Tuning a minibinder against a helix-turn-helix regulator

The starting design is a 70-residue minibinder: an acidic leading loop and two helices joined by a short turn. Its target is a helix-turn-helix transcriptional regulator from Alcaligenaceae, or possibly one domain of it. All structures and binding effects here are computed, not measured.

Target: MSIGTRIRERRKARGLTLQQVAEAFSIHRASVSDWERDVSRPDVDRLVRLSGLLRTTTDYLLTGTAASAQGGAADWPFRRVSHEEWSALSEEQKARIEGFAEAVAQELPAPTHAARKASG

Starting binder: SDEEEEEDEDGVSDDELERLNAEAPRMAMERFEEGKKRMGGPLSPLEEEILMELLVEIFFEHLLAMRMAQ

This is the structural model for those sequences.
Amino acid sequence: MSIGTRIRERRKARGLTLQQVAEAFSIHRASVSDWERDVSRPDVDRLVRLSGLLRTTTDYLLTGTAASAQGGAADWPFRRVSHEEWSALSEEQKARIEGFAEAVAQELPAPTHAARKASG
Amino acid sequence: SDEEEEEDEDGVSDDELERLNAEAPRMAMERFEEGKKRMGGPLSPLEEEILMELLVEIFFEHLLAMRMAQ
């Protein structure tokens, strides 16, 4: 798996469009596409910033080695809430929020073959 | 009829991602208001922000998974 393929996978997992990434770097959308297709490679500064934007590590982008295997990002399951934001809450606040969020997640059906709404 | 748009090989285009990112907050807002009522007390501004972000994440990932299963 290439650097470009890993960038694309992480971008889609974060819900980011090519345009959104391009805007974050003030570059053309085609340049981001070039990175994802391995036509060009972001320099070191852009790679560091890109890893932050994609909520991953430069090691993962460069090598495919899951740096999170030893903790760090792997200990943090949330994709949109940062560790800093979460850590600012008290244990009571965390328990309340986790309990409700978990209940909401359990209400959602697992993705399966399209549910039948066959009334006509 | 997108001259400069890259191919959307994975079946999830930038347009679809934008739609999911718009829909997820709408779904999250409904559950956010319910959660505030069920938590038995007022939430601080930080708690509200984090709860909303978590709900958006839950709904976005759900919508994305449903789209990928299509």
């Amino acid at each position: 798996m290439s650097i470009g393929t890993r960038i694309r996978e992480r971008r889609k997992a974060r819900g980011l469009t090519l345009q959104q990434v391009a805007e974050a770097f003030s570059i053309h959308r085609a340049s981001v596409s070039d990175w994802e297709r391995d036509v060009s490679r972001p320099d070191v500064d852009r790679l560091v910033r890109l890893s932050g934007l994609l909520r991953t590590t430069t090691d993962y982008l460069l090598t495919g080695t899951a740096a999170s295997a030893q903790g760090g990002a792997a200990d943090w399951p949330f994709r949109r809430v940062s560790h800093e934001e979460w850590s600012a809450l008290s244990e009571e606040q965390k328990a309340r929020i986790e309990g409700f969020a978990e209940a909401v997640a359990q209400e959602l059906p697992a993705p399966t073959h399209a549910a039948r709404k066959a009334s006509g | 009829s997108d001259e400069e748009e890259e191919e959307d090989e994975d079946g999830v285009s930038d347009d679809e991602l934008e739609r999911l990112n718009a829909e997820a907050p709408r779904m999250a807002m409904e559950r956010f208001e319910e959660g505030k009522k069920r938590m038995g007390g007022p939430l601080s501004p930080l708690e509200e922000e984090i709860l909303m972000e978590l709900l958006v994440e839950i709904f976005f990932e759900h919508l994305l998974a449903m789209r990928m299963a299509q």

The binder's leading loop forms salt bridges with target Arg8 and Lys12, and its first helix begins beside target Gly15 to Leu18. Its second helix lies along a largely hydrophobic target surface from Phe78 to Pro111. Each step makes swaps in the parent, the best binder so far, and only an improvement is carried forward.

1. Would p.Glu6His + p.Glu61Ile be a predicted gain or loss for binding? Neither. In the leading loop, His6 gives up glutamate's salt bridge to target Arg8. In the second helix, Glu61 only grazes target Arg79, and Ile61 finds no steady partner. The bridge seems dispensable, though new binder contacts with target Lys12 may compensate.

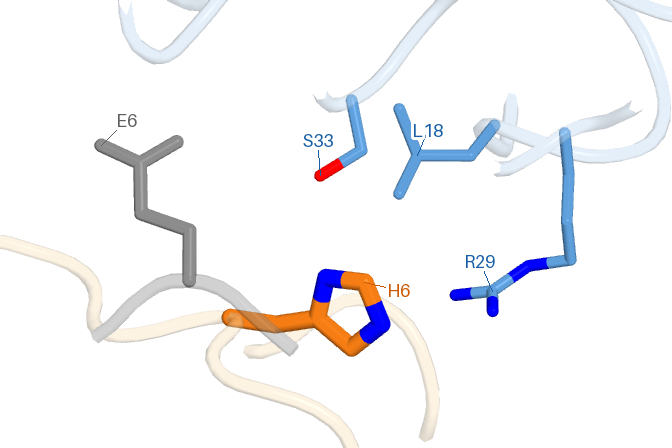
The p.Glu6His site near target Leu18, Arg29 and Ser33, with the old binder overlaid on the new pose, the old side chain gray, the new one orange and target residues blue. Throughout, dashed lines are the polar contacts of just the one model drawn; the discussion ignores those that don't recur across predictions.

2. Is the p.Leu17Ile + p.Glu61Arg variant a weaker or stronger partner in the model? Stronger, it appears, and it becomes the parent. In the first helix, Leu17 rests only on target Thr17, whereas Ile17 also packs against Lys12, Gly15 and Leu16. Arg61 has no steady contact. Isoleucine's branched shape plausibly fits better, although the charge reversal at 61 could also contribute.

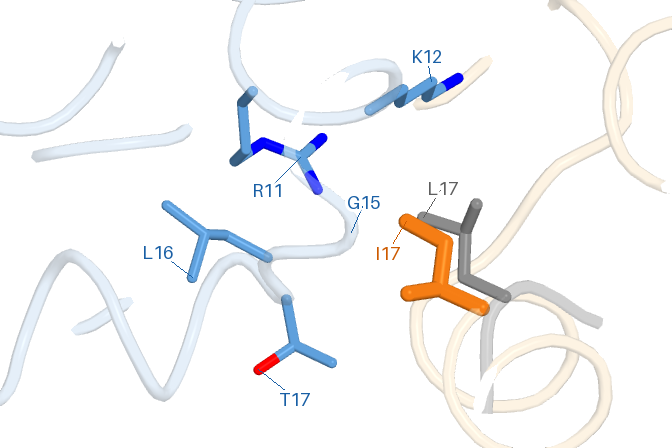
The p.Leu17Ile swap beside target Lys12, Gly15, Leu16 and Thr17.

3. If the binder carried p.Ile58Met + p.Ala69Phe, would its predicted binding strengthen? No, it would weaken. Midway along the second helix, Met58 keeps isoleucine's contacts with target Ala101 and Ala105 and adds Val104. Near the tip, Phe69 loses alanine's glancing touch around target Pro111. Methionine's flexibility or an unpartnered aromatic ring may cost something, but the contacts do not settle it.

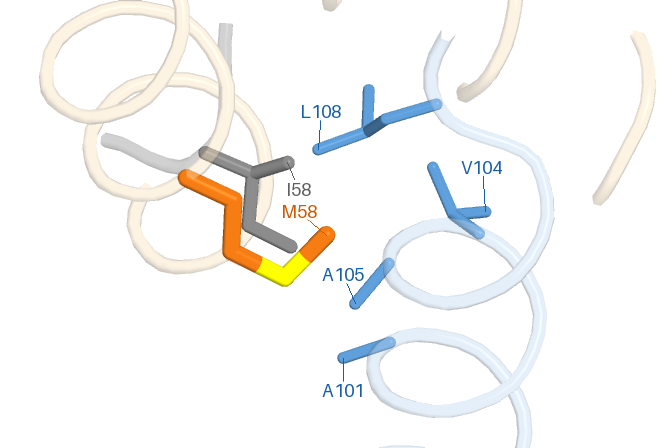
The p.Ile58Met swap beside target Ala101, Val104 and Ala105.

4. Is the p.Glu53Gln + p.Glu57Lys variant expected to hold the target as well as before? Yes, just as well. In the second helix, Gln53 stays on target Phe78 but trades a salt bridge with Arg80 for hydrogen bonds to the Arg79 and Arg80 backbone. Lys57, replacing a barely engaged glutamate, nears the like charges of target Arg14 and Arg55. Binder Glu49 takes up the Arg80 bridge, perhaps evening things out.

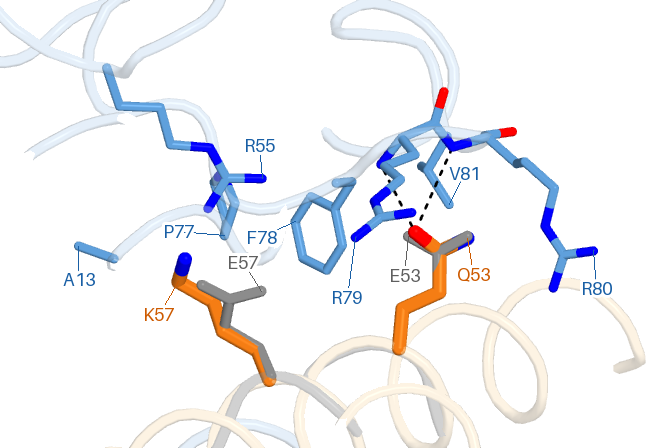
The p.Glu53Gln + p.Glu57Lys swaps near target Arg55, Phe78, Arg79 and Arg80.

5. Should p.Met39Gln + p.Ile50Val bind worse than the parent? No, the prediction is about the same. In the turn, Gln39 rests on target Phe100, giving up methionine's packing and backbone hydrogen bond with Arg96. In the second helix, Val50 keeps isoleucine's contacts with target Phe78, Val81, Trp86, Leu89 and Ile97, so a smaller hydrophobic group apparently suffices.

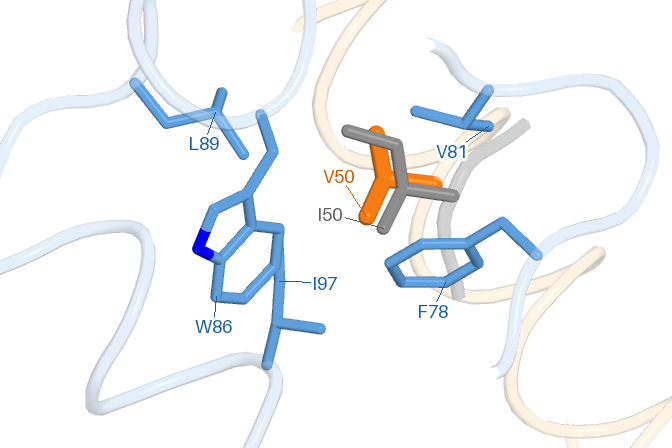
The p.Ile50Val swap among target Phe78, Val81, Trp86, Leu89 and Ile97.

6. Would p.Val12Ala + p.Leu54Gln be a computed gain or loss? Neither one. In the leading loop, Ala12 loses valine's packing and backbone hydrogen bond with target Lys12, and nearby salt bridges give way to other contacts. In the second helix, Gln54 packs on target Phe78 and Ala101 as leucine does, suggesting this site tolerates a polar tip.

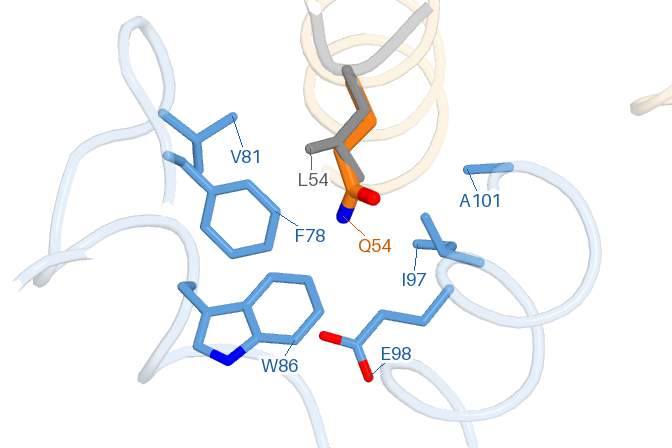
The p.Leu54Gln swap near target Phe78 and Ala101.

7. Is p.Leu54Glu + p.Ala69Ser modelled as a weaker or stronger partner? Apparently neither. Glu54 also keeps target Phe78 and Ala101, despite approaching the like charge of Glu98. Its carbon stem may supply enough packing. Ser69, like alanine, merely brushes target Pro111.

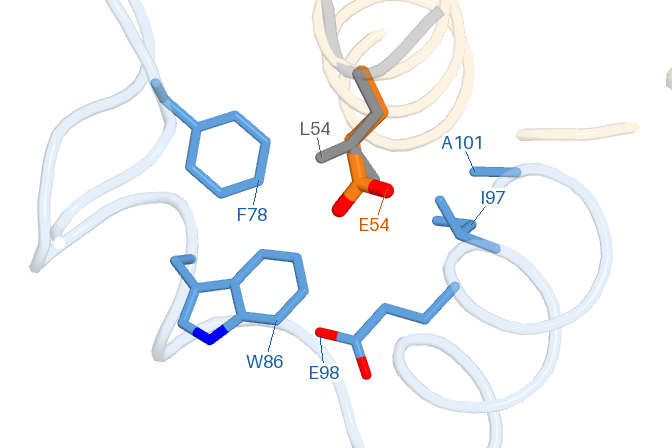
The p.Leu54Glu swap near target Phe78, Glu98 and Ala101.

8. With p.Glu47Val + p.Ala65Val, would predicted binding get stronger? No, it would stay about the same. Early in the second helix, Val47 packs on target Gln93 and Ile97 but cannot make glutamate's hydrogen bond to Gln93. Near the far end, Val65 settles onto target Pro111, which alanine only skims. These effects may be small or may cancel.

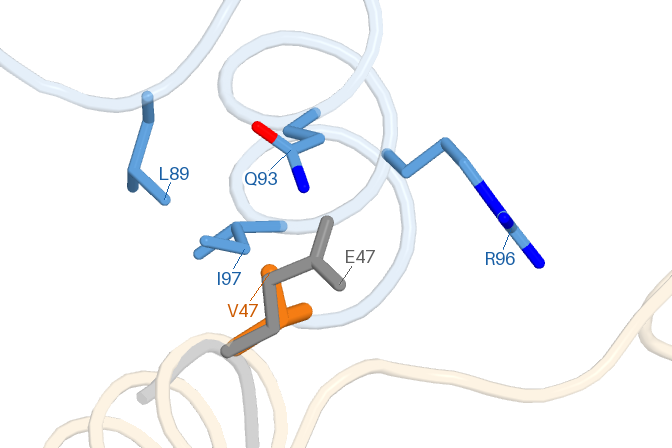
The p.Glu47Val swap beside target Gln93 and Ile97.

9. Does p.Glu49Arg + p.Phe60Tyr hold on as well as before in the model? Yes, and even better, making it the parent. Both swaps lie in the second helix. Glu49 hardly engages the target, while Arg49 forms a salt bridge with its Glu85. Tyr60 keeps phenylalanine's packing on target Gly15 and adds a hydrogen bond to the Lys12 backbone. Either new polar pairing could help.

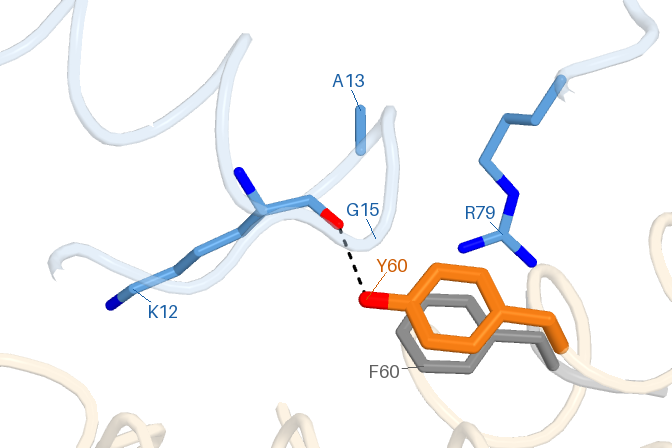
The p.Phe60Tyr swap near target Lys12, Ala13 and Gly15.

10. Is p.Arg38Tyr + p.Tyr60Phe expected to bind worse than the parent? No, about the same. Late in the first helix, Tyr38 loses arginine's faint contact with target Phe100. Phe60 drops the hydrogen bond but packs on target Ala13 and Gly15. This hints that Arg49 matters more in step 9, though the accompanying swap prevents a clean test.

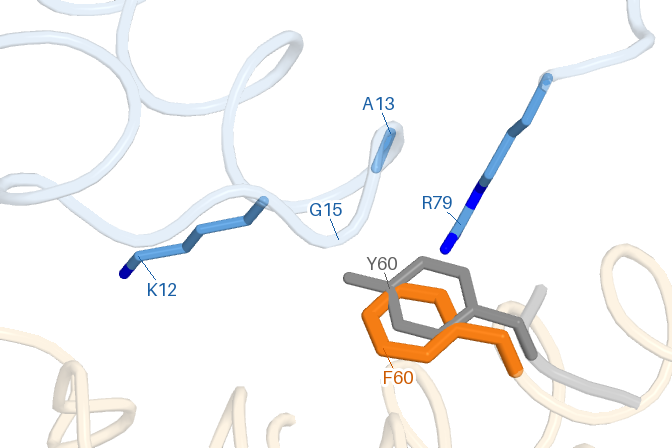
The p.Tyr60Phe swap near target Lys12, Ala13 and Gly15.

11. Would p.Asp10Ala + p.Leu46Asn be a predicted gain or loss? A loss. In the leading loop, Ala10 cannot keep aspartate's salt bridge to target Lys12. Early in the second helix, the polar Asn46 barely reaches target Glu85 and Leu89, where leucine packs. Since step 6 loses the same bridge without evident cost, the missing leucine is the likelier cause.

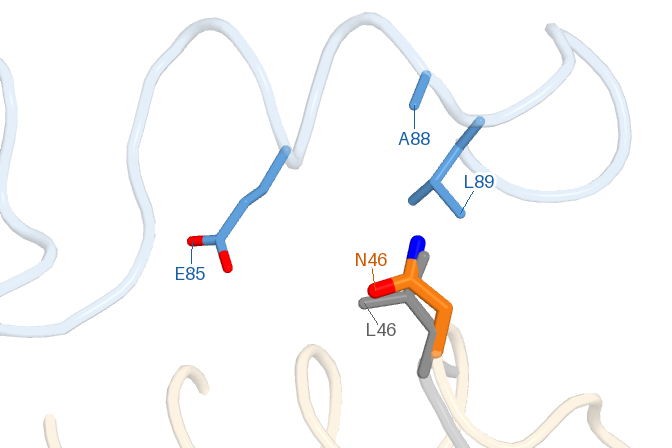
The p.Leu46Asn swap near target Glu85 and Leu89.

12. Is p.Glu9Ser + p.Asp14Glu a weaker or stronger partner, as computed? Neither, it seems. In the leading loop, Ser9 gives up a marginal contact with target Arg8. At the start of the first helix, Glu14 loses aspartate's hydrogen bond to the target's Gln19 backbone but retains the Arg11 salt bridge, the Leu18 backbone bond and packing on Thr17 and Leu18. Either acid appears to serve.

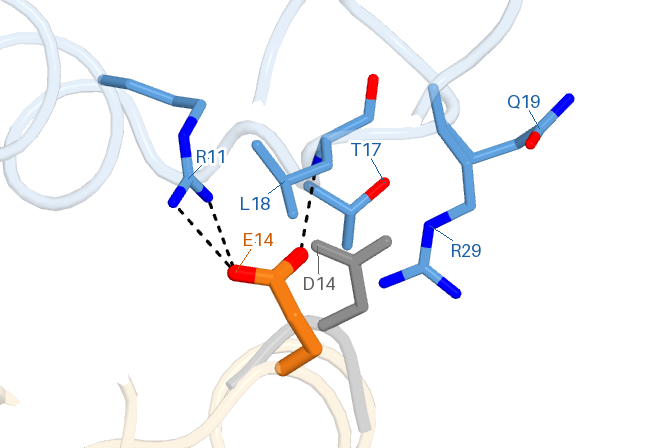
The p.Asp14Glu swap near target Arg11, Thr17, Leu18 and Gln19.

13. If the first helix carried p.Asn21Ala + p.Glu34Asp, would modelled binding strengthen? No, it would weaken instead. Asn21 hydrogen-bonds to target Arg79 and the Gly15 backbone, and alanine's methyl group can do neither. Residue 34 only grazes target Phe100 in either form, so the lost amide is the more probable explanation.

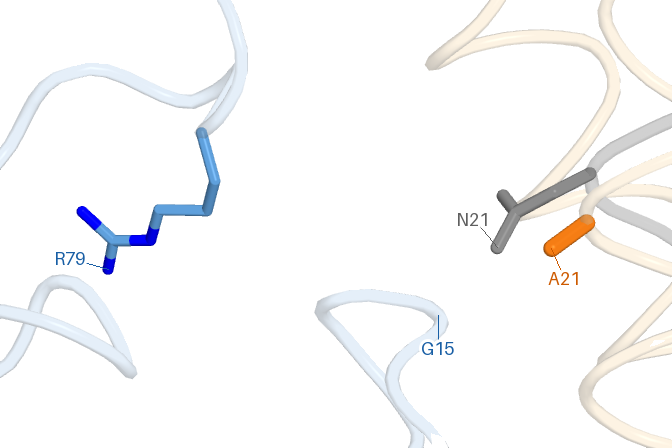
The p.Asn21Ala swap near target Gly15 and Arg79.

14. Is p.Ile17Tyr + p.Leu54Tyr predicted to hold on as well as before? No, less well. Tyr17 keeps only target Lys12, losing Gly15, Leu16 and Thr17, and nearby binder contacts also slip. Tyr54 adds target Trp86, Ile97 and Glu98 to Phe78 and Ala101. The ring probably fits poorly at 17, though crowding at 54 is also possible.

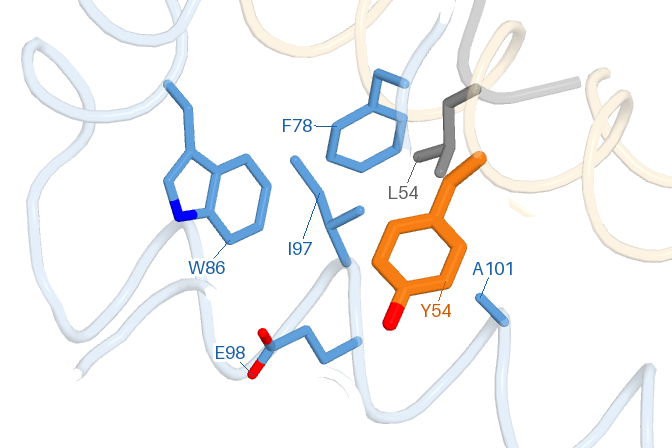
The p.Leu54Tyr swap among target Phe78, Trp86, Ile97, Glu98 and Ala101.

15. Should p.Glu9Pro + p.Gly40Ser bind worse than the parent? No, it is predicted to bind better, and it takes over as parent. Pro9 packs on target Arg8, which glutamate only brushes, while residue 40 in the turn has no steady contact either way. Binder Glu7 gains a backbone hydrogen bond to target Arg8, packing on Leu18 and a salt bridge with Arg29. Proline may stiffen the loop usefully, though Ser40 cannot be discounted.

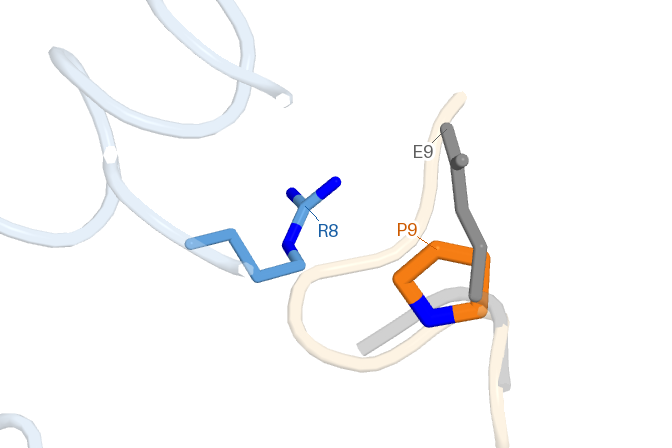
The p.Glu9Pro swap beside target Arg8.

16. Would p.Ile50Ala + p.Phe59Tyr be a modelled gain or loss? A gain, and both swaps are kept. Ala50 retains target Phe78 and Trp86 but releases Val81, Leu89 and Ile97. Further along the helix, Tyr59 packs on target Val104 and Leu108 as phenylalanine does. Binder Leu46 now reaches target Val81, and Glu53 gains Phe78 and the Arg79 backbone. Less bulk may let the helix settle closer, but neither swap is tested alone.

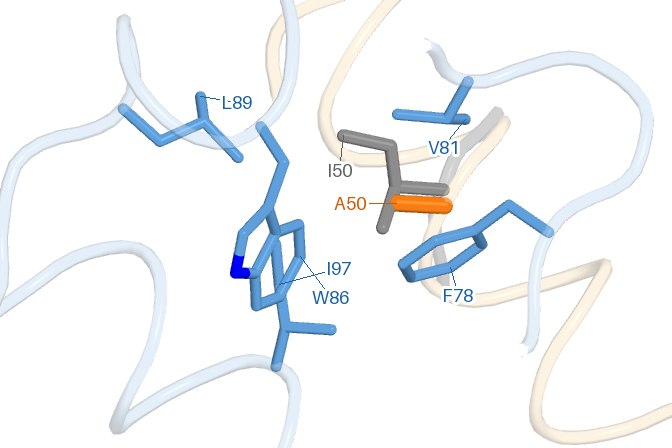
The p.Ile50Ala swap near target Phe78, Val81, Trp86, Leu89 and Ile97.

17. Is p.Glu7Asp + p.Glu47Arg a weaker or stronger partner in the prediction? Weaker, it appears. In the leading loop, the shorter Asp7 keeps its bonds to target Arg29 and Ser33 but loses packing on Leu18 and Ser33. Arg47 adds target Leu89 to Gln93 and Ile97, yet brings a positive charge near Arg96, from which binder Met39 disengages. Repulsion would fit the tolerance of neutral valine in step 8, although the shortened acid may share the blame.

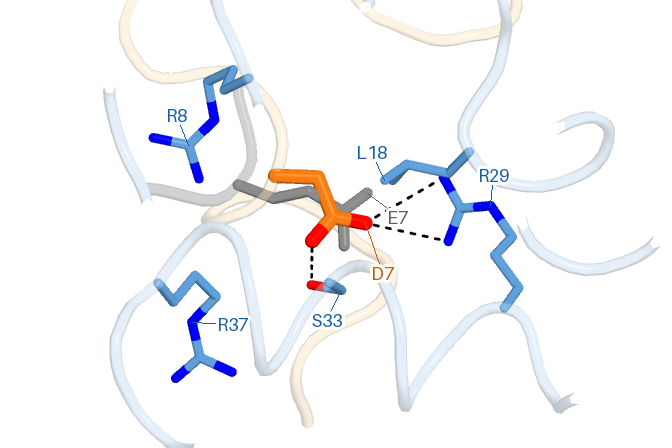
The p.Glu7Asp swap near target Arg8, Leu18, Arg29 and Ser33.

The best design comes from step 16 and carries the swaps of steps 2, 9, 15 and 16. It is predicted to bind far better than the start, with a confidently modelled interface.

Final binder: SDEEEEEDPDGVSDDEIERLNAEAPRMAMERFEEGKKRMSGPLSPLEERALMELLVEIYYRHLLAMRMAQ

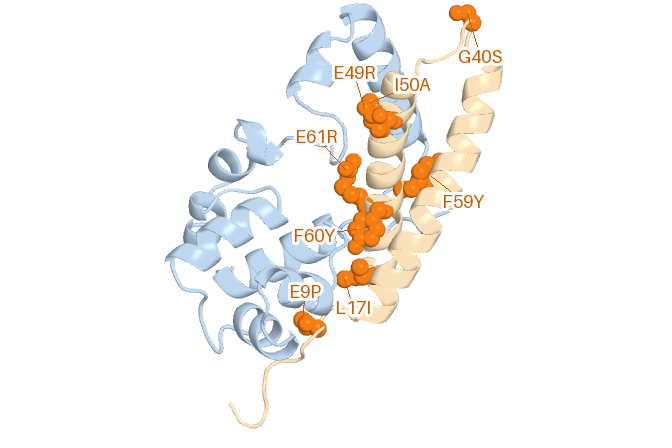
The final complex, with the target pale blue, the binder pale orange and side chains that differ from the start as orange spheres.

What does this target want? With the caution that every swap comes paired, the predictions favor a binder that covers two surfaces. Facing the basic region around target Arg8, Arg11, Lys12 and Arg29, they favor acids at binder positions 7, 10 and 14, proline at 9, isoleucine at 17 and a hydrogen-bonding amide at 21. Either phenylalanine or tyrosine serves at 60.

Along the hydrophobic surface, they favor leucine at binder position 46, arginine at 49 opposite target Glu85, a small side chain at 50, isoleucine at 58 and an aromatic ring at 59. Position 54 accepts leucine, glutamine or glutamate. The changes to be wary of are a bulky ring at 17, loss of the amide at 21, a small polar residue at 46 and positive charge at 47 near target Arg96. Touching more of the target does not by itself improve predicted binding.